# Reshaping a minibinder for a biotin/lipoyl attachment domain

An arginine stands out on this face of the target, a biotin/lipoyl attachment domain-containing protein. It carries a positive charge in a largely acidic site, next to a hydrophobic phenylalanine and leucine.

Target sequence: MSPDDDRVAVDTGDVWPEDTDEDEGVVVNWFLREGADVEAGDDLCEFQVEKVSVDVPAPTDGTIDEIVLEEDDEFERGAVLAWIEPE

Starting sequence of the 91-residue minibinder: SLLNYNFGGNLAELEEEELFRLLQRVFGNYMSDDFLRLIAEMVKDDPKYAADVARIMREAVRDRDARAGVKDLVRLYKRYMREKRARRARQ

The two are predicted to dock like this:
């Protein structure tokens, strides 16, 4: 069993569009489901800020443990989209 | 078993729900249902994508490699969305 604090957050920090003052986004598509095995760099989902779509890559190898924000959910910059159980 | 999956014919001729269930049988342990519905909708909206989707499914089953198929479907969908946006911009 993994400890409760070993999960890796999938967030929007490094991928947020640079040319906007907007701090809110909306989840557009999840490509993968909870329980899917992923490799670092795999596209997990996409979100939109105003009219800019952004792909979110897996931060590490592992398994999608929990999807926190689902399609059509609005969120503020910095929110956690999902948790990855590494390995 | 994925190897026993039998598909014949043109995916564009299937009803959207039938195509979705077919995609789900190949990719359902990996891809979200909502995205698989978007792929089915894509094929119904623009039937030229049916051959590419069929090839991706056959390769995923043949190679027992759903993850490679996922990457190919995402790439295909992004191409479709670029073309769809370009079409609307001209109208």
């Amino acid at each position: 069993m993994s400890p409760d604090d070993d999960r890796v957050a999938v967030d929007t920090g490094d991928v947020w569009p640079e040319d906007t003052d907007e701090d809110e986004g909306v989840v557009v598509n999840w490509f993968l489901r909870e329980g899917a095995d992923v490799e670092a760099g795999d596209d997990l989902c996409e979100f939109q800020v105003e009219k800019v779509s952004v792909d979110v890559p897996a931060p590490t190898d592992g398994t999608i443990d929990e999807i926190v924000l689902e399609e059509d959910d609005e969120f503020e910059r910095g929110a956690v989209l999902a948790w990855i159980e590494p390995e | 078993s994925l190897l026993n999956y039998n598909f014949g014919g043109n995916l564009a001729e299937l009803e959207e729900e039938e195509l979705f269930r077919l995609l789900q049988r190949v990719f359902g342990n990996y891809m979200s249902d909502d995205f698989l519905r978007l792929i089915a909708e894509m094929v119904k909206d623009d039937p030229k994508y049916a051959a590419d989707v069929a090839r991706i499914m056959r390769e995923a089953v043949r190679d027992r490699d759903a993850r490679a198929g996922v990457k190919d479907l995402v790439r295909l969908y992004k191409r479709y969305m670029r073309e769809k946006r370009a079409r609307r911009a001209r109208q």

All structures and outcomes here are computed, not measured. Target residues are labelled as such, and all others belong to the binder. Each trial starts from the best design so far and is compared with it.

## Trial 1: K71→Q

Problem: What does K71→Q do in helix 4?

Solution: The modelled interface improves, and the change is kept. Lysine forms a salt bridge with target D42, whereas glutamine rests against that residue and hydrogen-bonds to the backbone of target D43. R67 also gains contact with target V38, and V74 with target D43, so a closer fit may outweigh the lost charge pair.

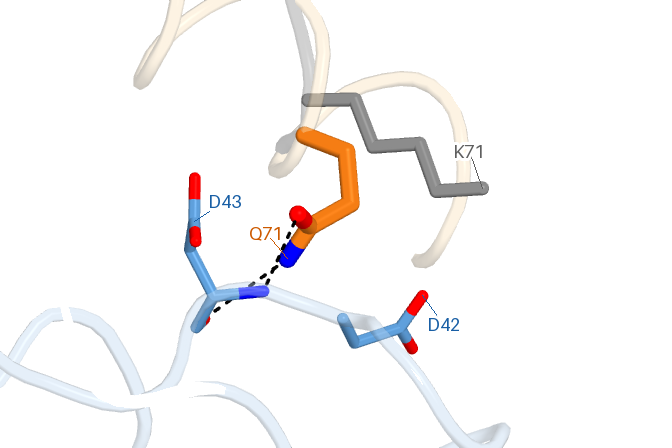
K71→Q, with the old side chain gray, the new one orange, and target D42 and D43 blue. Each close-up shows one of several predicted models, with close polar atoms joined by dashes; the description keeps to bonds found in a majority of the models.

## Trial 2: S32→F

Problem: How does the loop before helix 2 respond to S32→F?

Solution: The predicted effect is strongly negative. Serine hydrogen-bonds to the backbone of target W30 and pairs its own backbone with target F31. Phenylalanine trades these bonds for packing against target W30, L32, R33 and I67, apparently a poor exchange.

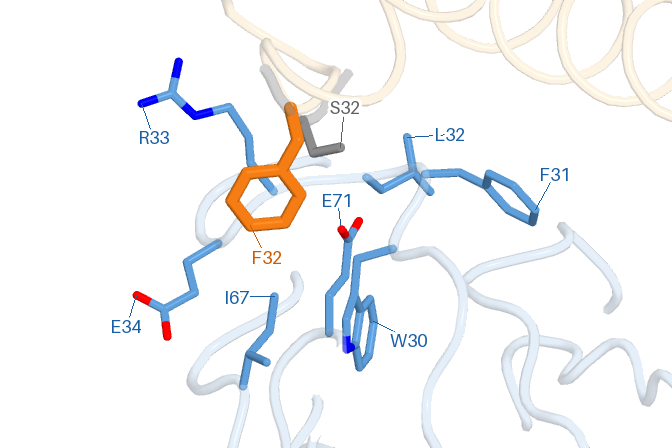
S32→F among target W30, F31, L32, R33 and I67.

## Trial 3: F35→Y

Problem: What follows when F35→Y adds a hydroxyl in helix 2?

Solution: The variant is a poorer predicted binder. The ring still meets target F31 and now reaches target N29, but V74 and K78 lose target D43, and D34 loses target E71. Accommodating the hydroxyl may shift the binder.

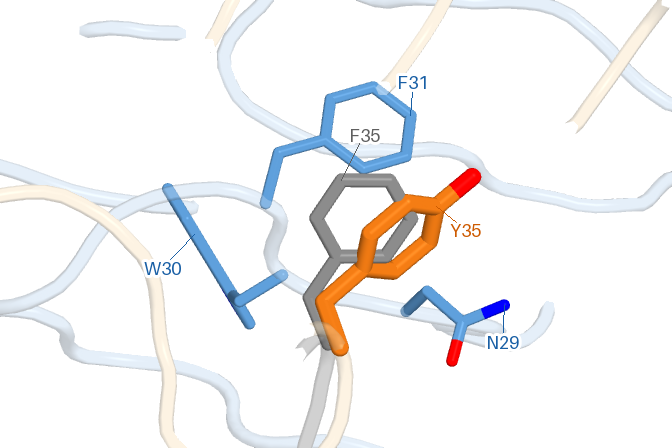
F35→Y beside target N29, W30 and F31.

## Trial 4: R67→N

Problem: How does R67→N in helix 4 fare?

Solution: The modelled interface deteriorates sharply. Arginine lies along target V38 and E39 and forms salt bridges with target E39 and D42. Asparagine offers only a hydrogen bond to the backbone of target D37, and probably lacks the reach and charge that suit this acidic patch.

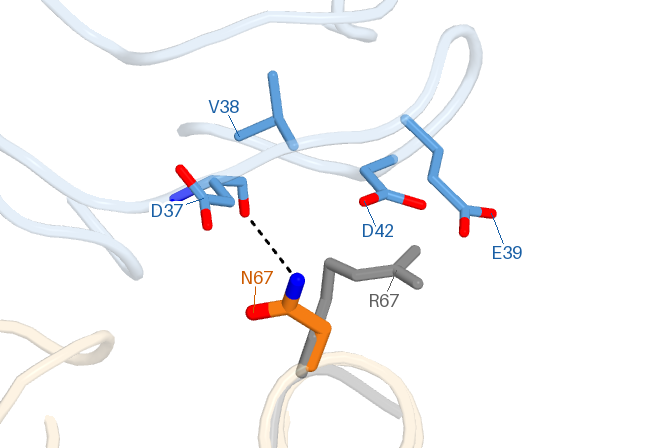
R67→N with target D37, V38, E39 and D42.

## Trial 5: D33→Y + Q71→Y

Problem: What happens when D33→Y + Q71→Y places tyrosines in helices 2 and 4?

Solution: The pair is predicted to be very harmful. Y33 replaces a salt bridge to target R33 with packing and a hydrogen bond. Y71 gives up glutamine's hold on target D42 and D43, merely grazing the latter. Either change could be responsible.

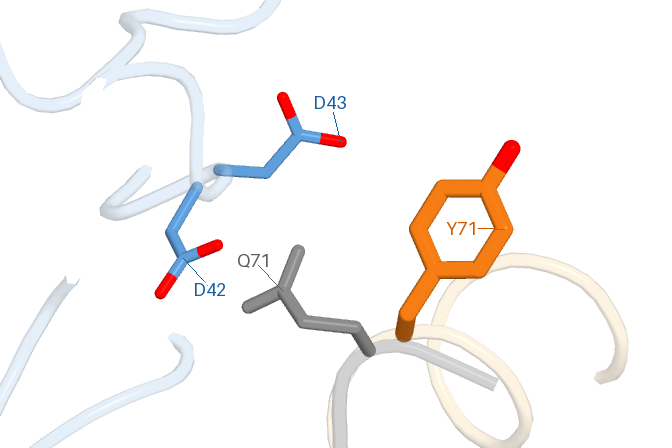
Q71→Y near target D42 and D43.

## Trial 6: S32→W

Problem: What is the effect of S32→W in the loop?

Solution: This is a far poorer predicted binder. Tryptophan keeps the backbone pairing with target F31, bonds to the backbone of target L32, and lies against target W30, L32, R33 and I67. Like phenylalanine, however, it loses the hydrogen bond to target W30, suggesting that a small polar side chain fits best.

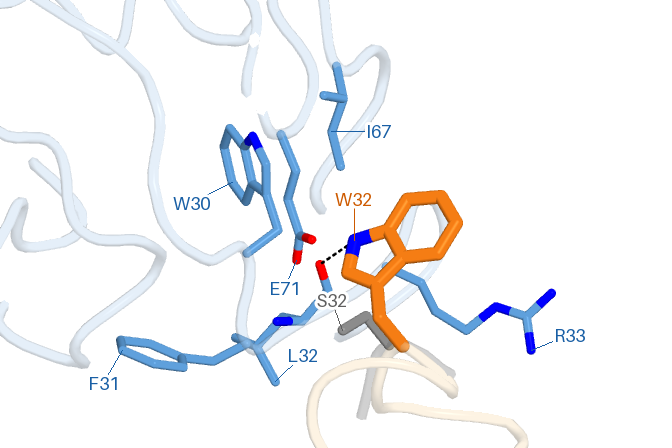
S32→W among target W30, F31, L32, R33 and I67.

## Trial 7: M31→D

Problem: What does M31→D do by making this loop position acidic?

Solution: Its predicted effect is strongly negative. The backbone hydrogen bond to target R33 persists, and Y30 gains contact with target L32, so the contacts do not explain the result.

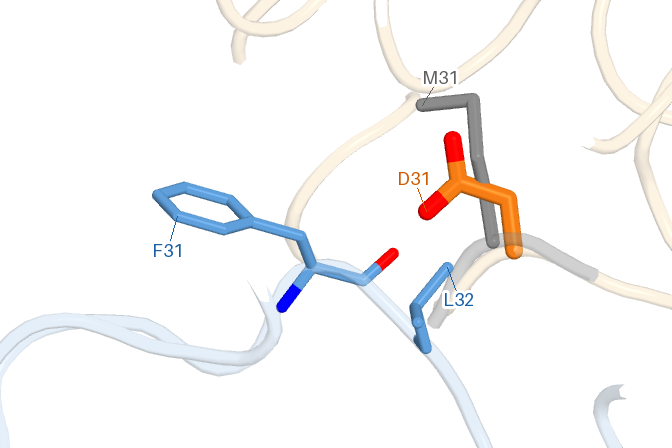
M31→D near target F31 and L32.

## Trial 8: M31→F

Problem: How does an aromatic ring fare there, with M31→F?

Solution: The modelled interface deteriorates greatly. F31 settles against target L32, while V70 loses that contact and the backbone bond from position 31 to target R33 disappears. Since both replacements do badly, methionine may help shape the loop.

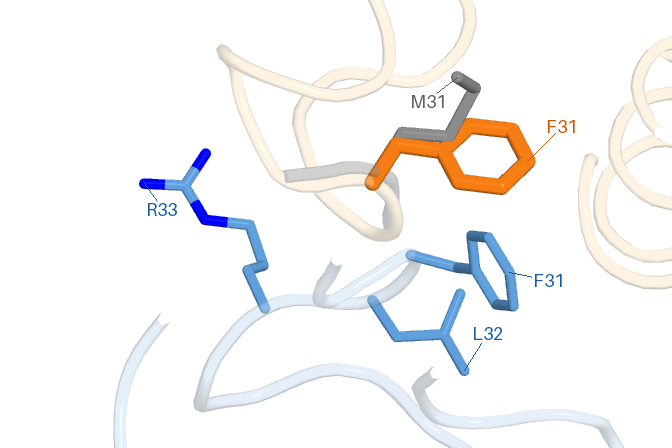
M31→F beside target F31, L32 and R33.

## Trial 9: Q71→F + Y77→A

Problem: What comes of Q71→F + Y77→A, both in helix 4?

Solution: The result is a much poorer predicted binder. F71 still touches target D42, but its ring cannot hydrogen-bond to the backbone of target D43. A77 loses tyrosine's faint contact with target N29. The missing bond echoes trial 5, although neither trial isolates position 71.

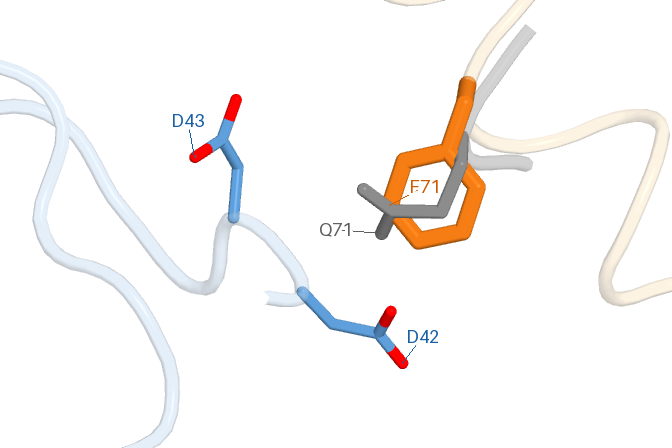
Q71→F with target D42 and D43.

## Trial 10: G28→R + R67→M

Problem: What if G28→R + R67→M adds an arginine to the loop and removes one from helix 4?

Solution: Together they are predicted to be very harmful. R28 only brushes target R33, to which glycine makes a backbone hydrogen bond. M67 contacts target L32 and D42 but forms no salt bridges. Their loss is a plausible cause, though the loop change may contribute.

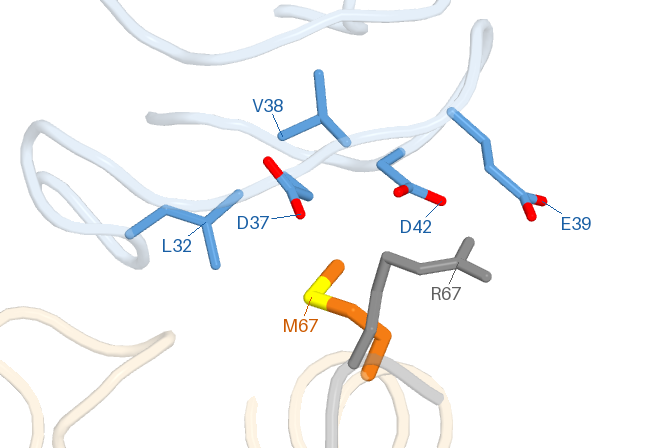
R67→M with target L32, E39 and D42.

## Trial 11: R67→I

Problem: How does a branched hydrophobic side chain behave in R67→I?

Solution: The predicted effect is heavily negative. Isoleucine makes no lasting target contact, so arginine's packing and its salt bridges to target E39 and D42 go unreplaced. This again points to length and positive charge.

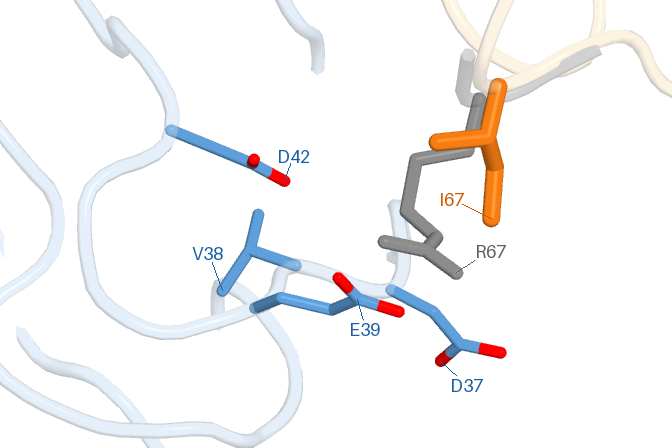
R67→I with target D37, V38, E39 and D42.

## Trial 12: R85→Y

Problem: What does R85→Y do farther along helix 4?

Solution: It is predicted to be harmless but offers no gain, and is not kept. Neither side chain holds a contact with the target, which probably explains the indifference.

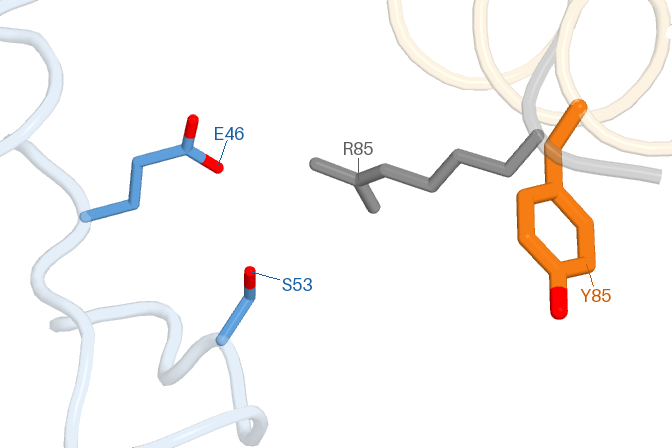
R85→Y with target E46 and S53.

## Trial 13: G28→D + D33→Q

Problem: What happens when G28→D + D33→Q moves a negative charge from helix 2 into the loop?

Solution: The pair is predicted to be helpful, and both changes are kept. D28 retains the backbone hydrogen bond to target R33, while Q33 gives up the salt bridge to it and has no stable target contact. The contacts do not explain the gain, and neither change can be credited alone.

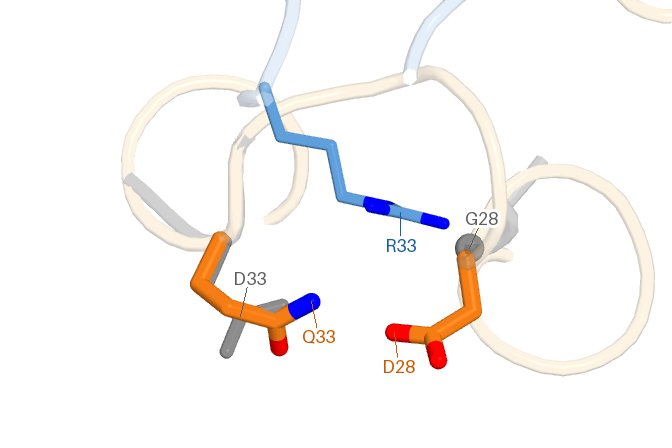
G28→D + D33→Q around target R33.

## Trial 14: L38→M + R67→V

Problem: How does L38→M + R67→V, in helices 2 and 4, affect the design?

Solution: The modelled interface deteriorates severely. M38 meets target N29 more fully than leucine does, and V67 sits against target L32, A36 and D37. Arginine's salt bridges vanish, as do the backbone bonds from D28 to target R33 and from S32 to target F31. Earlier trials make R67→V the likelier cause, without clearing L38→M.

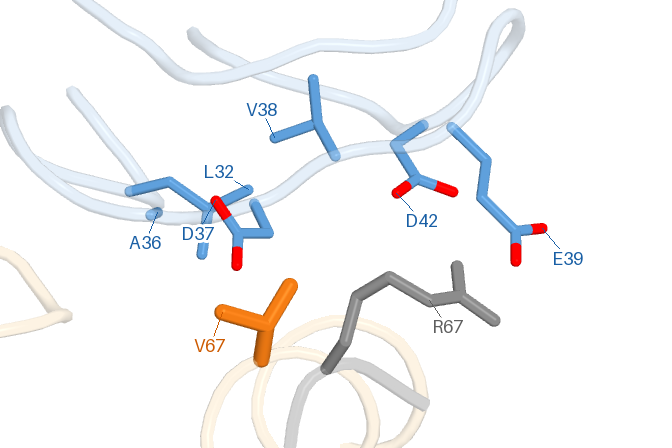
R67→V with target L32, A36, D37, E39 and D42.

## Trial 15: Y30→Q

Problem: What results when Y30→Q takes a ring out of the loop?

Solution: This is a better predicted binder, and the change is kept. Glutamine preserves the backbone pairing with target R33 and the packing against target A36 and D37. It also hydrogen-bonds to the backbone of target D37, as tyrosine does in the starting design but no longer does by this stage. That bond, and a new contact between R67 and target D37, may explain the gain.

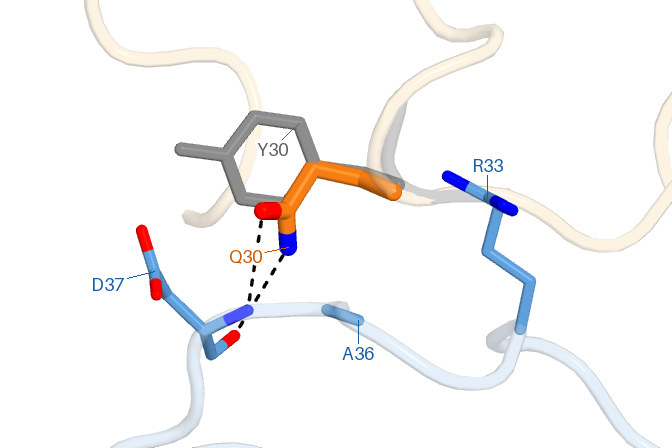
Y30→Q beside target R33, A36 and D37.

## Trial 16: D28→G + L73→M

Problem: What is the effect of D28→G + L73→M, in the loop and helix 4?

Solution: The modelled interface is about as good as before, and neither change is kept. Position 28 now only skims target R33 with either residue, and position 73 has no persistent target contact. Aspartate at 28 therefore seems dispensable here, unless the changes offset each other.

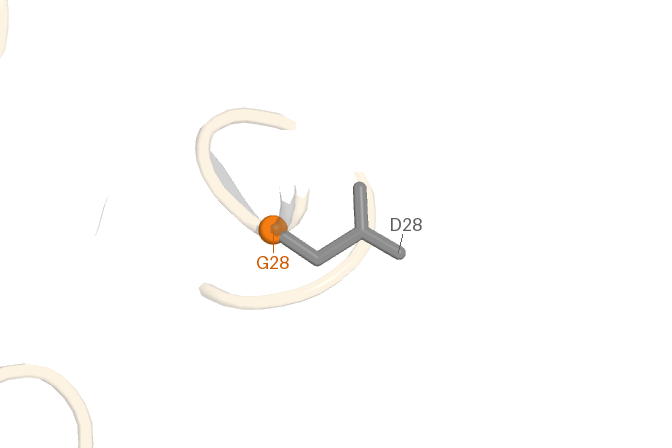
D28→G, with no target residue near enough to be drawn.

## The best design

The best design overall carries G28→D + Y30→Q + D33→Q + K71→Q. It is a far better predicted binder than the start, and its interface is modelled with confidence.

Final sequence: SLLNYNFGGNLAELEEEELFRLLQRVFDNQMSQDFLRLIAEMVKDDPKYAADVARIMREAVRDRDARAGVQDLVRLYKRYMREKRARRARQ

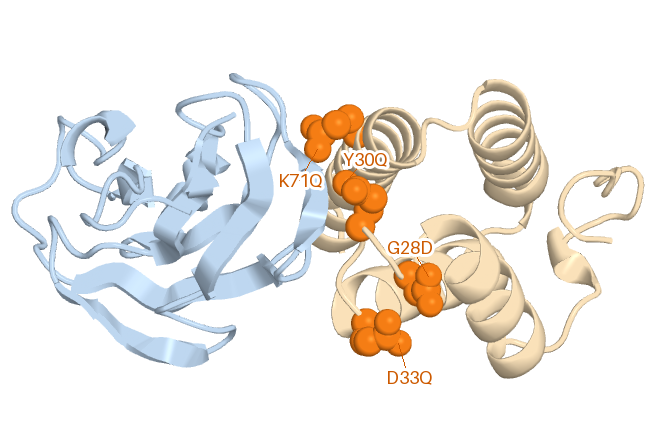
The whole final complex, with the target pale blue, the binder pale orange, and side chains that differ from the start as orange spheres.

## What this target wants

In the binder's loop, the predictions favor polar residues that bond to the target's backbone: glutamine at 30 for target R33 and D37, and a small serine at 32 for target W30 and F31. Methionine is preferred between them. Hydrophobic side chains cover the neighboring patch, with F35 and V74 on target F31 and V70 on target L32.

Along helix 4, the predictions favor a long, positive arginine at 67 for target E39 and D42, and a neutral, hydrogen-bonding glutamine at 71. K78 pairs with target D43 and D55, although it, V70 and V74 are never varied.

The predictions argue against bulky rings at 32, aspartate or phenylalanine at 31, tyrosine at 35 and uncharged replacements at 67. Rings at 71 also look unfavorable, though they appear only alongside other changes. Across these variants, extra packing appears to be a poor substitute for well-placed hydrogen bonds and the salt bridges of R67.